Designing an antibody Fv against FabZ

The target is FabZ, the 3-hydroxyacyl-[acyl-carrier-protein] dehydratase of Caldanaerobacter subterraneus subsp. tengcongensis. The site spans several strands, a loop and part of a helix, and mixes hydrophobic with charged side chains. All structures and binding effects described here are computed, not measured.

Target sequence: MENKDIRKILPHRYPFLLVDRIIELEEGKRAVGIKNVTSNEPFFQGHFPDNPIMPGVLIVEALAQVAGIAVMNVEEFKGKLGLFAGIDKCRFKKVVRPGDQLILEVSIDSIRMGLVKAKGVAKVGEEIAATAELMFVMAEE

Starting antibody: VH: QVQLVQSGAEVKKPGASVKVSCKAFGYTFTNYYIHWVRQAPGQGLEWVGWIYFKDGETNYAQKFQGRVTMTRDTSISTAYMELSRLRSDDTAVYYCARVEWSDPTSIIWGQGTMVTVSS VL: DIQMTQSPSSVSASVGDRVTIACRASESGMSVYNWYQQRPGKAPQLLIYATSNLKSGVPSRFSGSGSGTDFTLTINSLQPEDFATYYCQQKNDLSVTFGGGTKLEIK

Structure prediction before any mutation:
């Protein structure tokens, strides 16, 4: 799934659309996405001027966007928004810098009564950079 | 429009069981949850549990574990809640409520069923 | 299980007043927090879901806010139809807990 296809699913746009490509997708169950972290990212202007580090919260946001792609292809969710209801058990294990490629693995644990619970793992190569549990509420635009 | 209609009021003695029904009218998919919520006279709301209508999966509040059984019959669009070993503090109005699997705002309530437990 | 502590248990107020009702969860977690209105003899009705989102058709004088374990329902400029009992609710993907309720009465 190329970036142009992602834009048909997610409402996010530059500079907040973080997911470059989806390489694995099982609707309502899981997705794997790619984020290439480049020197041109707008957040490196402020984070940090002499030491470019991807903010951990944006790694979590990228995981959330992959989760959204996994869920928003389900017909009943078309035209809805996933609002963050919670982030839990979030750990950052490796600093992410320009030149890194994030592999964003998301599994959907449950969808019940408009509540989506998911687990996310972000990797650089074989190493885990971040893990988190995510919950969304599906709402009308 | 979907409507939930519950069975009529019940009077029971301590130690007995009660089975309350909740029938969906209109059209229904099976991808919805039926919650049961009770309210003792003059008291607040207390969640009893839910049943997923499609596959019959249940989850009960810890307080009711071992005394409540929720079932459904898909052929007549009806859910049931059975509460056993009744006590006087089980006297309450029992509501069913329907929530679609995909929409947290889709809640529709039944009219309530009064269950009175007295000697 | 999460406990929901709601305060006050009752409020006496006049039409046009502003009322705030508080709710506290015993612990934070992967949950959503909703508000329900119940008129005497009627089933509850959803007002606010996921802390601050109004259900379609709910008047804008109702608002919700909160974070962590502390949540509020605010009613601006009370109307005669707003005199009812209000419940907060915690819900996760498996279970539900209600607060004890706040009865809002005409002064």
């Amino acid at each position: 799934m190329e970036n142009k296809d992602i834009r048909k699913i997610l409402p996010h746009r530059y500079p907040f659309l973080l997911v470059d490509r989806i390489i694995e997708l099982e609707e309502g169950k899981r997705a794997v996405g790619i984020k290439n972290v480049t020197s041109n990212e707008p957040f490196f202007q402020g984070h940090f001027p002499d030491n470019p580090i991807m903010p951990g919260v944006l790694i979590v946001e990228a995981l959330a966007q992959v989760a959204g792609i996994a869920v928003m292809n389900v017909e009943e969710f078309k035209g809805k928004l996933g609002l963050f209801a919670g982030i839990d058990k979030c750990r950052f294990k490796k600093v992410v810098r320009p030149g890194d490629q994030l592999i964003l693995e998301v599994s959907i644990d449950s969808i019940r009564m408009g509540l989506v619970k998911a687990k996310g793992v972000a990797k650089v190569g074989e190493e885990i950079a971040a893990t988190a549990e995510l919950m969304f509420v599906m709402a009308e635009e | 429009q979907v409507q939930l209609v519950q069975s009529g009021a019940e009077v029971k003695k301590p130690g007995a069981s009660v089975k309350v029904s909740c029938k969906a009218f209109g059209y229904t998919f099976t991808n919805y949850y039926i919650h049961w919520v009770r309210q003792a006279p003059g008291q607040g709301l207390e969640w009893v549990g839910w049943i997923y209508f499609k596959d019959g999966e249940t989850n009960y509040a810890q307080k009711f574990q071992g005394r409540v059984t929720m079932t459904r019959d898909t052929s007549i669009s009806t859910a049931y809640m059975e509460l056993s070993r009744l006590r006087s503090d089980d006297t309450a109005v029992y509501y069913c409520a329907r929530v679609e699997w995909s929409d947290p705002t889709s809640i529709i309530w039944g009219q309530g069923t009064m269950v009175t437990v007295s000697s | 299980d999460i406990q929901m502590t709601q305060s006050p248990s009752s409020v006496s107020a006049s039409v046009g007043d502003r009322v705030t009702i508080a709710c506290r969860a015993s612990e934070s977690g992967m949950s959503v927090y909703n508000w329900y209105q119940q008129r005497p003899g009627k089933a509850p009705q959803l007002l606010i879901y996921a802390t601050s989102n109004l259900k379609s058709g709910v008047p804008s004088r109702f608002s919700g806010s909160g974070s962590g374990t502390d949540f509020t329902l605010t009613i601006n400029s009370l109307q005669p139809e707003d005199f009812a009992t209000y419940y907060c609710q915690q819900k996760n993907d498996l279970s539900v807990t209600f607060g004890g309720g706040t009865k809002l009465e005409i002064k």

Antibody residues are marked HC for the heavy chain or LC for the light chain, and unmarked residues belong to FabZ. Numbering is sequential along each chain. Each mutant is built on and compared with the current lead, initially the starting antibody.

What happens with LC p.Lys91Phe, where the CDR-L3 lysine only grazes Met113 and Leu115? The mutation is expected to help, and this mutant becomes the current lead. The ring rests against Arg112, Met113 and Leu115, while LC Met30 and LC Asn92 gain backbone hydrogen bonds to Lys117. The benefit probably comes from engaging a largely nonpolar patch that the lysine hardly uses.

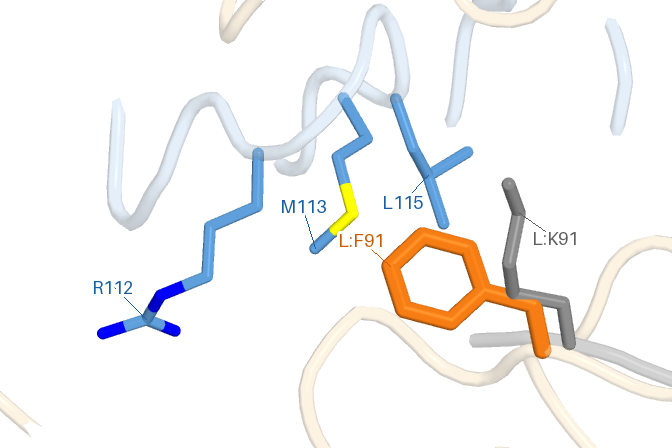
LC p.Lys91Phe, with the old side chain gray, the new one orange, and target Arg112, Met113 and Leu115 blue. The close-ups each come from a single predicted structure, whose polar contacts are dashed; a bond that most other predictions lack is treated as absent in the text.

How does LC p.Ser31Lys fare, at a CDR-L1 serine that brushes Met135? It is expected to make little difference and is not kept. The lysine makes the same glancing contact, so its added length and charge seem to find no partner.

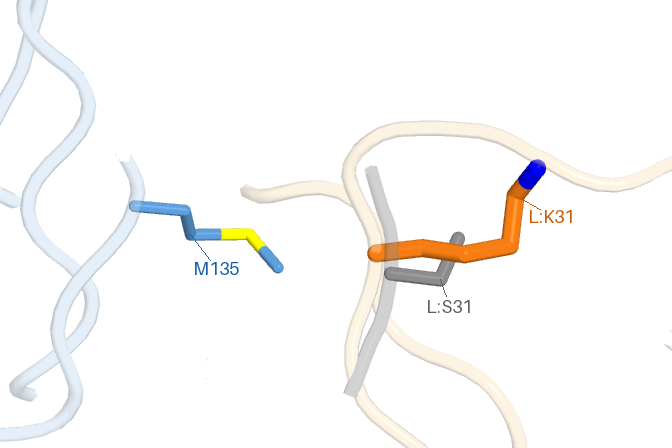
LC p.Ser31Lys beside Met135.

What about HC p.Glu100Phe, replacing a CDR-H3 glutamate in faint contact with Met113 and Gly114? This is expected to hurt greatly, and the current lead stands. The mutant cannot be placed reliably on FabZ, so no contacts explain the result. One possibility is that the bulky ring disturbs CDR-H3.

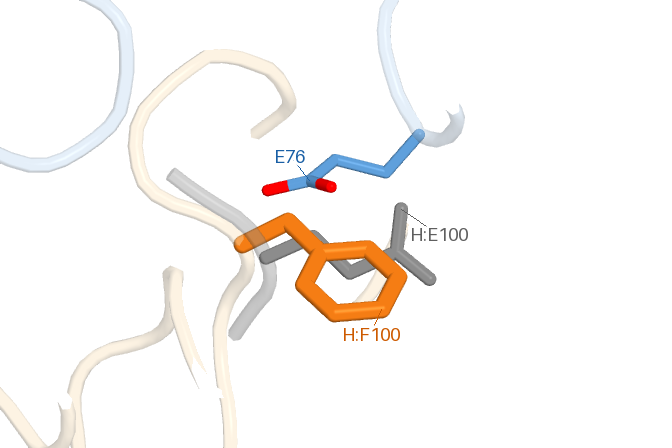
HC p.Glu100Phe with Glu76, the old binder overlaid on the new pose.

What follows from HC p.Val99Ile/p.Trp101Gln with LC p.Tyr49Phe? HC Val99 touches Met113, and the framework residue LC Tyr49 touches Val137 and Ala139. HC Trp101 lies against Val74, Glu76, Phe77 and Ile111, its backbone hydrogen-bonded to those of Met113 and Gly114. The set is expected to hurt slightly and is dropped. HC Ile99 and LC Phe49 keep the same partners, while HC Gln101 adds hydrogen bonds to the Ile111 and Met113 backbone. These may not quite repay the lost ring packing, though no mutation is isolated.

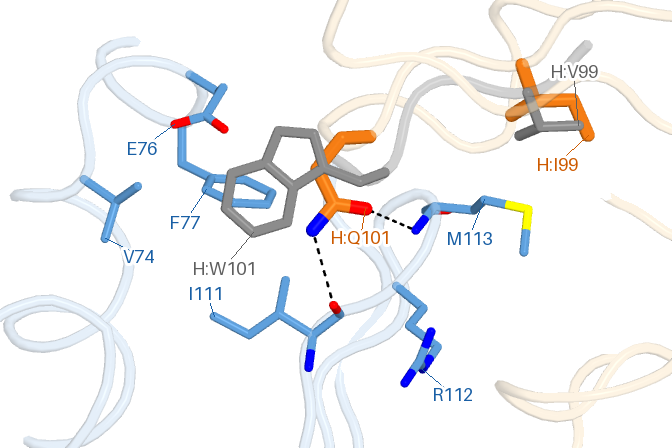
HC p.Val99Ile/p.Trp101Gln with Val74, Glu76, Phe77, Ile111 and Met113.

And HC p.Val99Met/p.Trp101Tyr with LC p.Asn92Tyr? This changes the same HC residues on Met113 and the helix, plus an asparagine with a backbone hydrogen bond to Lys117. It is expected to hurt badly and is discarded. No dependable binding arrangement emerges, leaving both the cause and the responsible mutation unknown.

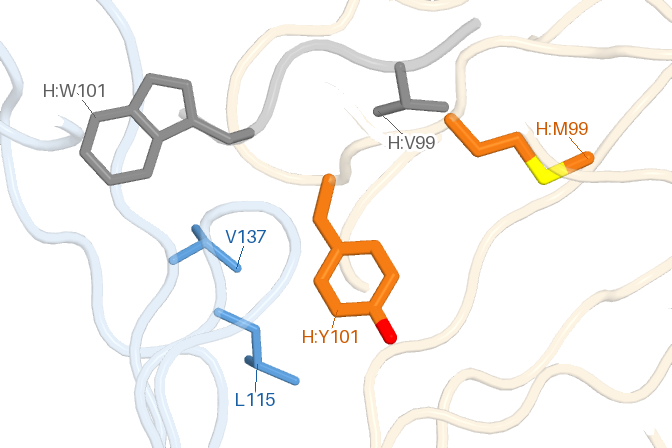
HC p.Val99Met/p.Trp101Tyr with Leu115 and Val137, the old binder overlaid on the new pose.

What does HC p.Trp101Arg do alongside LC p.Phe91Met/p.Asn92Ser? The tryptophan covers the helix and Ile111, the phenylalanine meets Arg112, Met113 and Leu115, and the asparagine bonds to Lys117. The net effect is expected to be neutral, so the current lead stays. HC Arg101 forms a salt bridge with Glu76 and retains Ile111 and the backbone bonds. LC Met91 holds only Leu115, and LC Ser92 loses the Lys117 bond. Gains and losses may cancel.

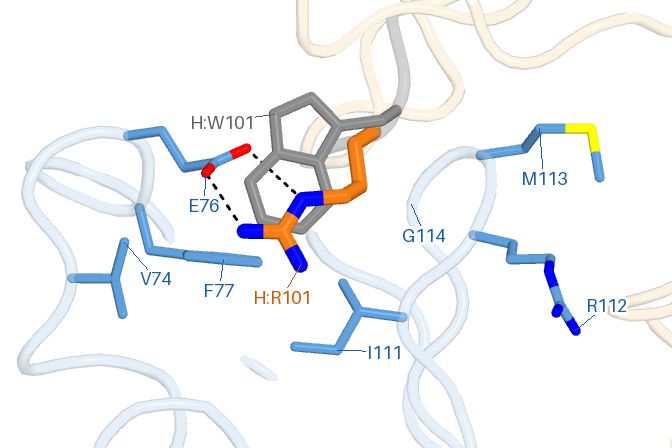
HC p.Trp101Arg with Glu76, Phe77, Ile111, Met113 and Gly114.

How does HC p.Thr105Lys with LC p.Lys55Arg/p.Asp93Trp compare? The first two positions have no lasting contact with FabZ, whereas LC Asp93 hydrogen-bonds to Ser110, touches Leu115 and forms a salt bridge with Lys117. The mutant is expected to hurt binding severely and is set aside. Its placement is too uncertain for contacts to be read. Losing the aspartate's polar interactions is a plausible but unproven cause.

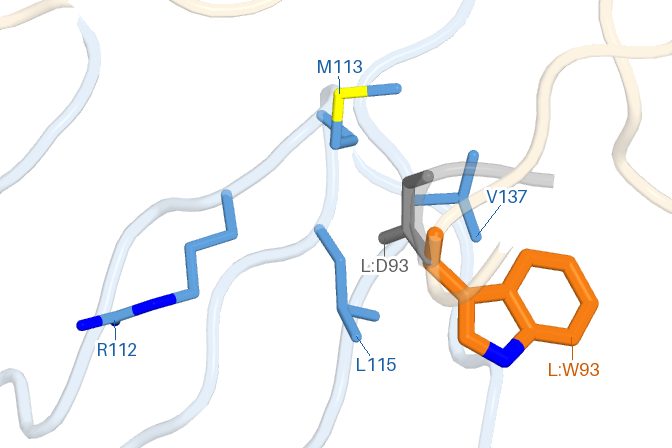
LC p.Asp93Trp with Arg112, Met113, Leu115 and Val137, the old binder overlaid on the new pose.

What comes of HC p.Asp103Asn/p.Pro104Ile with LC p.Asp93Tyr? HC Asp103 pairs with Lys80, HC Pro104 sits on Met113 and Gly114, and LC Asp93 engages Ser110, Leu115 and Lys117. Together the mutations are expected to hurt, and the mutant is dropped. HC Asn103 hydrogen-bonds to Glu140, and HC Ile104 reaches Val137, Ala139 and the Met138 backbone. LC Tyr93 bonds to Ser110 and Ile111 and lies across Arg112, Leu115 and Lys117. The salt bridges of both aspartates vanish, which may outweigh these additions.

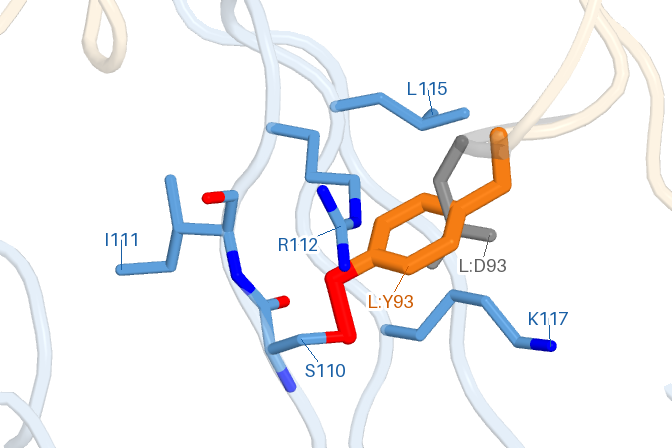
LC p.Asp93Tyr with Ser110, Ile111, Arg112, Leu115 and Lys117.

What if LC p.Ala50Leu enlarges the CDR-L2 alanine resting on Val137? The change is expected to hurt and is not kept. Leucine additionally reaches Leu83 and Ala85, but HC Trp101 loses Phe77, LC Val32 loses Leu115 and LC Met30 loses its bond to Lys117. The larger side chain probably shifts the antibody enough to loosen its fit elsewhere.

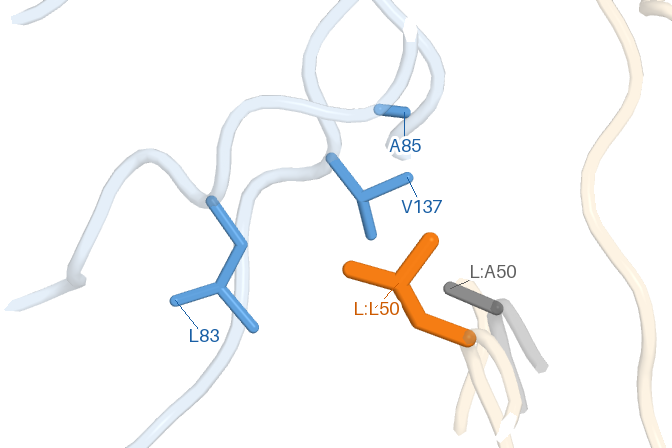
LC p.Ala50Leu with Leu83, Ala85 and Val137.

Where does HC p.Glu57Trp/p.Asp103Ser with LC p.Met30Leu leave the design? The two acids pair with Arg112 and Lys80 respectively, and the methionine lies along Gly86, Asp88, Leu134 and Met135. Binding is expected to stay about the same, and the current lead remains. HC Trp57 leans on Arg112, HC Ser103 scarcely reaches FabZ, and LC Leu30 keeps most of the earlier contacts. An aromatic ring against arginine may partly replace the lost charge pairing.

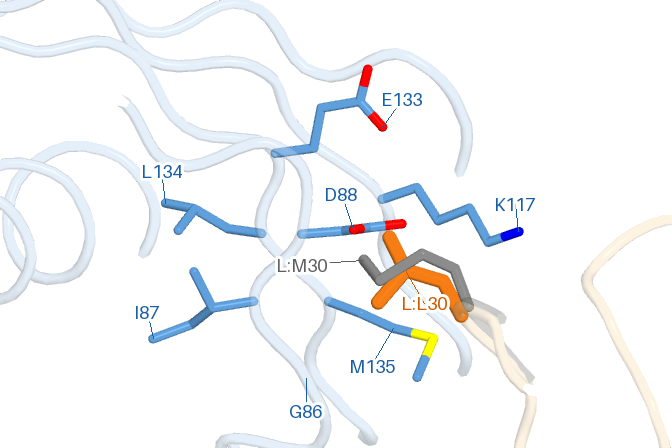
LC p.Met30Leu with Gly86, Asp88, Lys117, Leu134 and Met135.

What is the effect of HC p.Tyr33Phe/p.His35Met/p.Pro104Ile? All three old residues touch Met113, with the CDR-H1 tyrosine also on Arg112 and the proline on Gly114. The combination is expected to help and becomes the current lead. HC Phe33 keeps its partners, and HC Met35 makes no stable contact. HC Ile104 settles against Val137 with a backbone-to-backbone hydrogen bond to Met138. Elsewhere, HC Asn31 bonds to Glu76, HC Trp50 meets Met113 and HC Glu100 pairs with Lys80. Anchoring to the strand may contribute, but the credit cannot be divided.

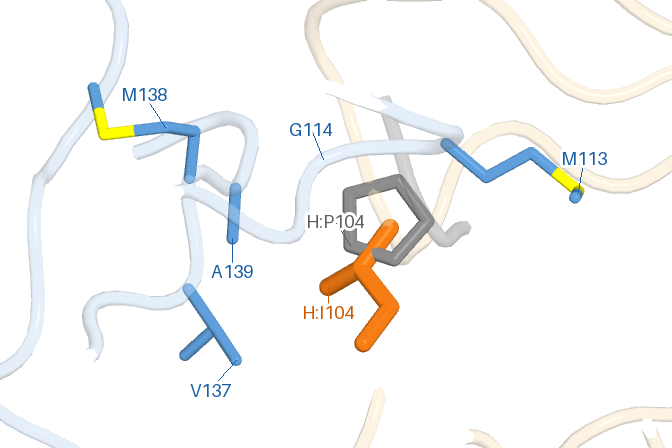
HC p.Pro104Ile with Met113, Gly114, Val137, Met138 and Ala139.

How about LC p.Asn53Val/p.Asn92Glu/p.Asp93Tyr? LC Asn53 skims Leu83, LC Asn92 bonds to Lys117, and LC Asp93 bonds to Ser110 while forming salt bridges with Arg112 and Lys117. These changes are expected to hurt greatly and are discarded. LC Val53 remains peripheral, LC Glu92 merely brushes Leu115, and LC Tyr93 lies on Ser110, Arg112 and Lys117 without the polar bonds. Packing seems a poor substitute for an acid between these basic residues, although the other mutations may share the blame.

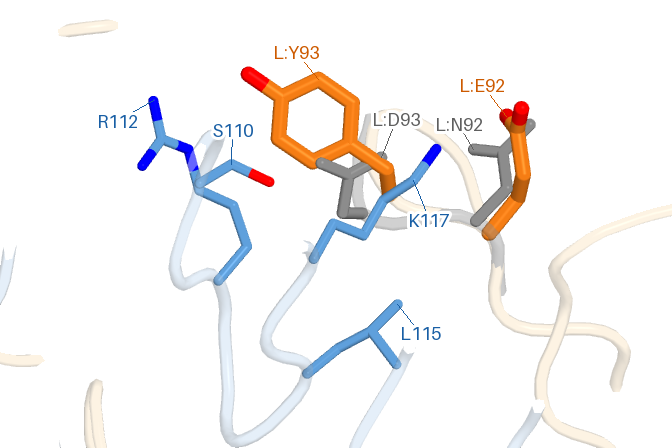
LC p.Asn92Glu/p.Asp93Tyr with Ser110, Arg112, Leu115 and Lys117.

What does HC p.Glu100Ser do, now that this glutamate pairs with Lys80? No appreciable change is expected, and the glutamate stays. Serine hydrogen-bonds to Glu76 instead, suggesting that the salt bridge is replaceable and that phenylalanine's earlier problem is more likely bulk than lost charge.

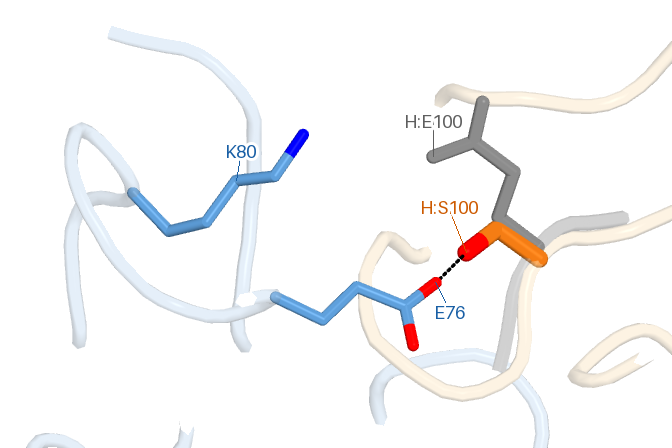
HC p.Glu100Ser with Glu76 and Lys80.

What results from HC p.Phe33Tyr/p.Val99Asn with LC p.Phe91Arg? Each old residue touches Met113, both rings touch Arg112, and LC Phe91 also meets Leu115. The mutant is expected to bind about as well as the current lead and is not adopted. Both HC positions keep their partners, while LC Arg91 lies along Leu115 and hydrogen-bonds to the Met113 backbone. A long polar side chain can apparently serve here if its tip finds a partner.

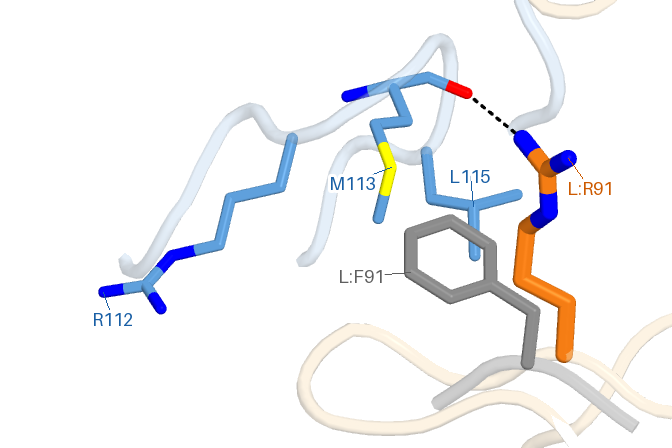
LC p.Phe91Arg with Arg112, Met113 and Leu115.

And LC p.Phe91Leu alone, replacing that same ring on Arg112, Met113 and Leu115? It is expected neither to help nor to hurt noticeably, so phenylalanine remains. Leucine keeps only Met113, which suggests that this position does not require an aromatic ring.

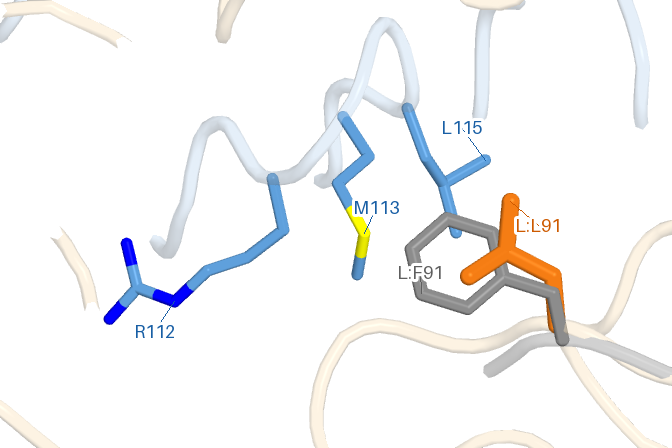
LC p.Phe91Leu with Arg112, Met113 and Leu115.

How does HC p.Val99Gln/p.Trp101Arg with LC p.Phe91Met turn out? The valine touches Met113, the tryptophan covers the helix and Ile111, and the phenylalanine meets Arg112, Met113 and Leu115. This set is expected to help, making it the current lead. HC Gln99 stays on Met113, and LC Met91 touches Met113 and Leu115. HC Arg101 forms a salt bridge with Glu76 while keeping Ile111 and the Gly114 backbone bond. Charge pairing may contribute, but the same arginine and methionine appear in an earlier neutral mutant, so the surrounding residues probably matter.

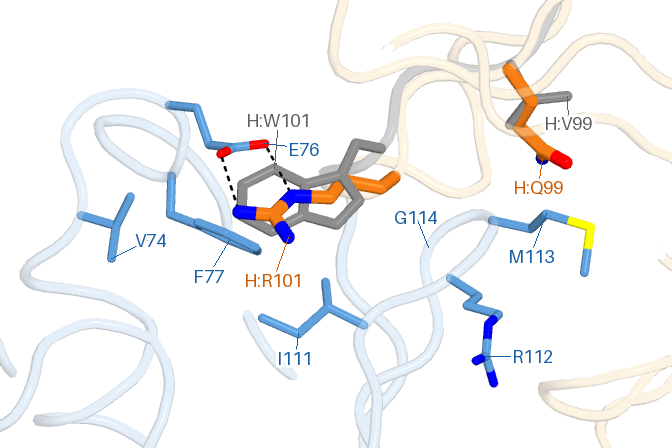
HC p.Val99Gln/p.Trp101Arg with Glu76, Phe77, Ile111, Met113 and Gly114.

What happens with HC p.Gln99Tyr/p.Arg101Thr/p.Ser102Ile? The glutamine rests on Met113, the arginine pairs with Glu76, and the serine touches Phe77. The trio is expected to hurt badly and is dropped. HC Tyr99 keeps Met113, HC Thr101 meets Phe77 and Ile111, and HC Ile102 reaches Phe77, Lys80 and Met138. Glu76 loses both its salt bridge and its bond from HC Asn31, a cost the added packing may fail to cover.

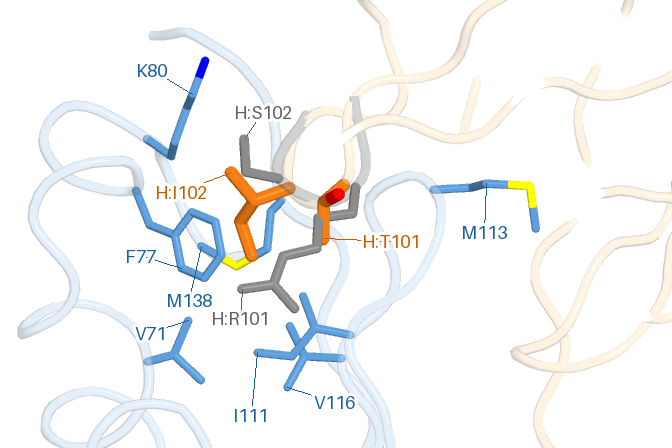
HC p.Arg101Thr/p.Ser102Ile with Phe77, Lys80, Ile111, Met113 and Met138.

What about HC p.Arg101Ser/p.Asp103Asn with LC p.Met91Leu? The arginine engages Glu76 and Ile111, the aspartate pairs with Lys80 close to the like-charged Glu140, and the methionine touches Met113 and Leu115. The mutations are expected to hurt severely, leaving the current lead in place. HC Ser101 retains only the Gly114 backbone bond, HC Asn103 touches Ala139 and hydrogen-bonds to Glu140, and LC Leu91 holds only Met113. Removing the salt bridges to Glu76 and Lys80 together is a likely cause.

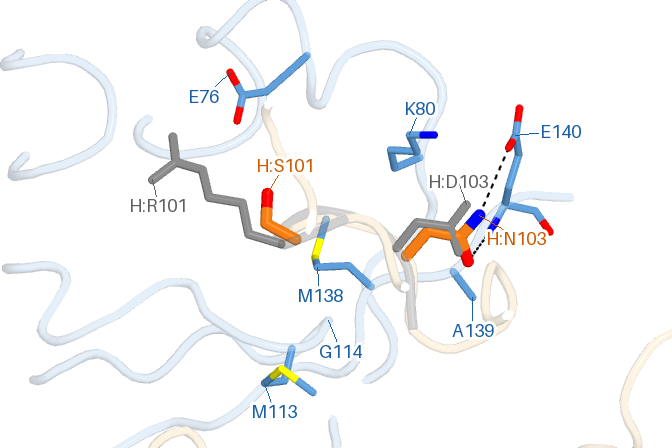
HC p.Arg101Ser/p.Asp103Asn with Glu76, Lys80, Gly114, Ala139 and Glu140.

The best design overall carries HC p.Tyr33Phe/p.His35Met/p.Val99Gln/p.Trp101Arg/p.Pro104Ile and LC p.Lys91Met. It is predicted to bind far better than the starting antibody, and its interface is modelled with confidence.

Final sequence: VH: QVQLVQSGAEVKKPGASVKVSCKAFGYTFTNYFIMWVRQAPGQGLEWVGWIYFKDGETNYAQKFQGRVTMTRDTSISTAYMELSRLRSDDTAVYYCARQERSDITSIIWGQGTMVTVSS VL: DIQMTQSPSSVSASVGDRVTIACRASESGMSVYNWYQQRPGKAPQLLIYATSNLKSGVPSRFSGSGSGTDFTLTINSLQPEDFATYYCQQMNDLSVTFGGGTKLEIK

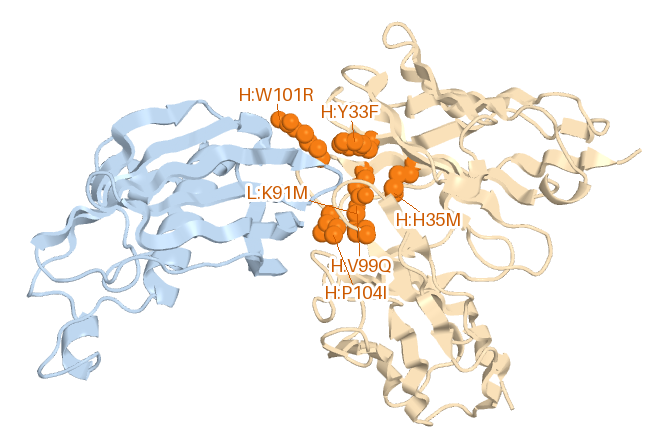
The final complex, with FabZ pale blue, the antibody pale orange and side chains that differ from the start as orange spheres.

The predictions favor a binder that surrounds Met113, here with HC Phe33, HC Met35, HC Trp50, HC Gln99 and LC Met91. LC position 91 does best when it reaches Met113 or Leu115, which several kinds of side chain manage. Along the strands, the favored design places hydrophobic HC Ile104, LC Val32, LC Tyr49 and a small LC Ala50 against Val137, and LC Met30 against Met135. The CDR-H3 backbone hydrogen-bonds to Gly114 and Met138.

Around this nonpolar centre, the predictions favor complementary charges, particularly LC Asp93 between Arg112 and Lys117. HC position 101 suits a large side chain that reaches Glu76, with arginine in the best design. HC Glu57 pairs with Arg112, and HC Glu100 and HC Asp103 with Lys80, though these acids appear more replaceable. The predictions argue against bulky replacements at HC position 100 and LC position 50 and, on the evidence of combined mutations only, against aromatic rings at LC position 93 or short side chains at HC position 101. Extra packing is not expected to pay when it disrupts the fit or the polar bonds around it.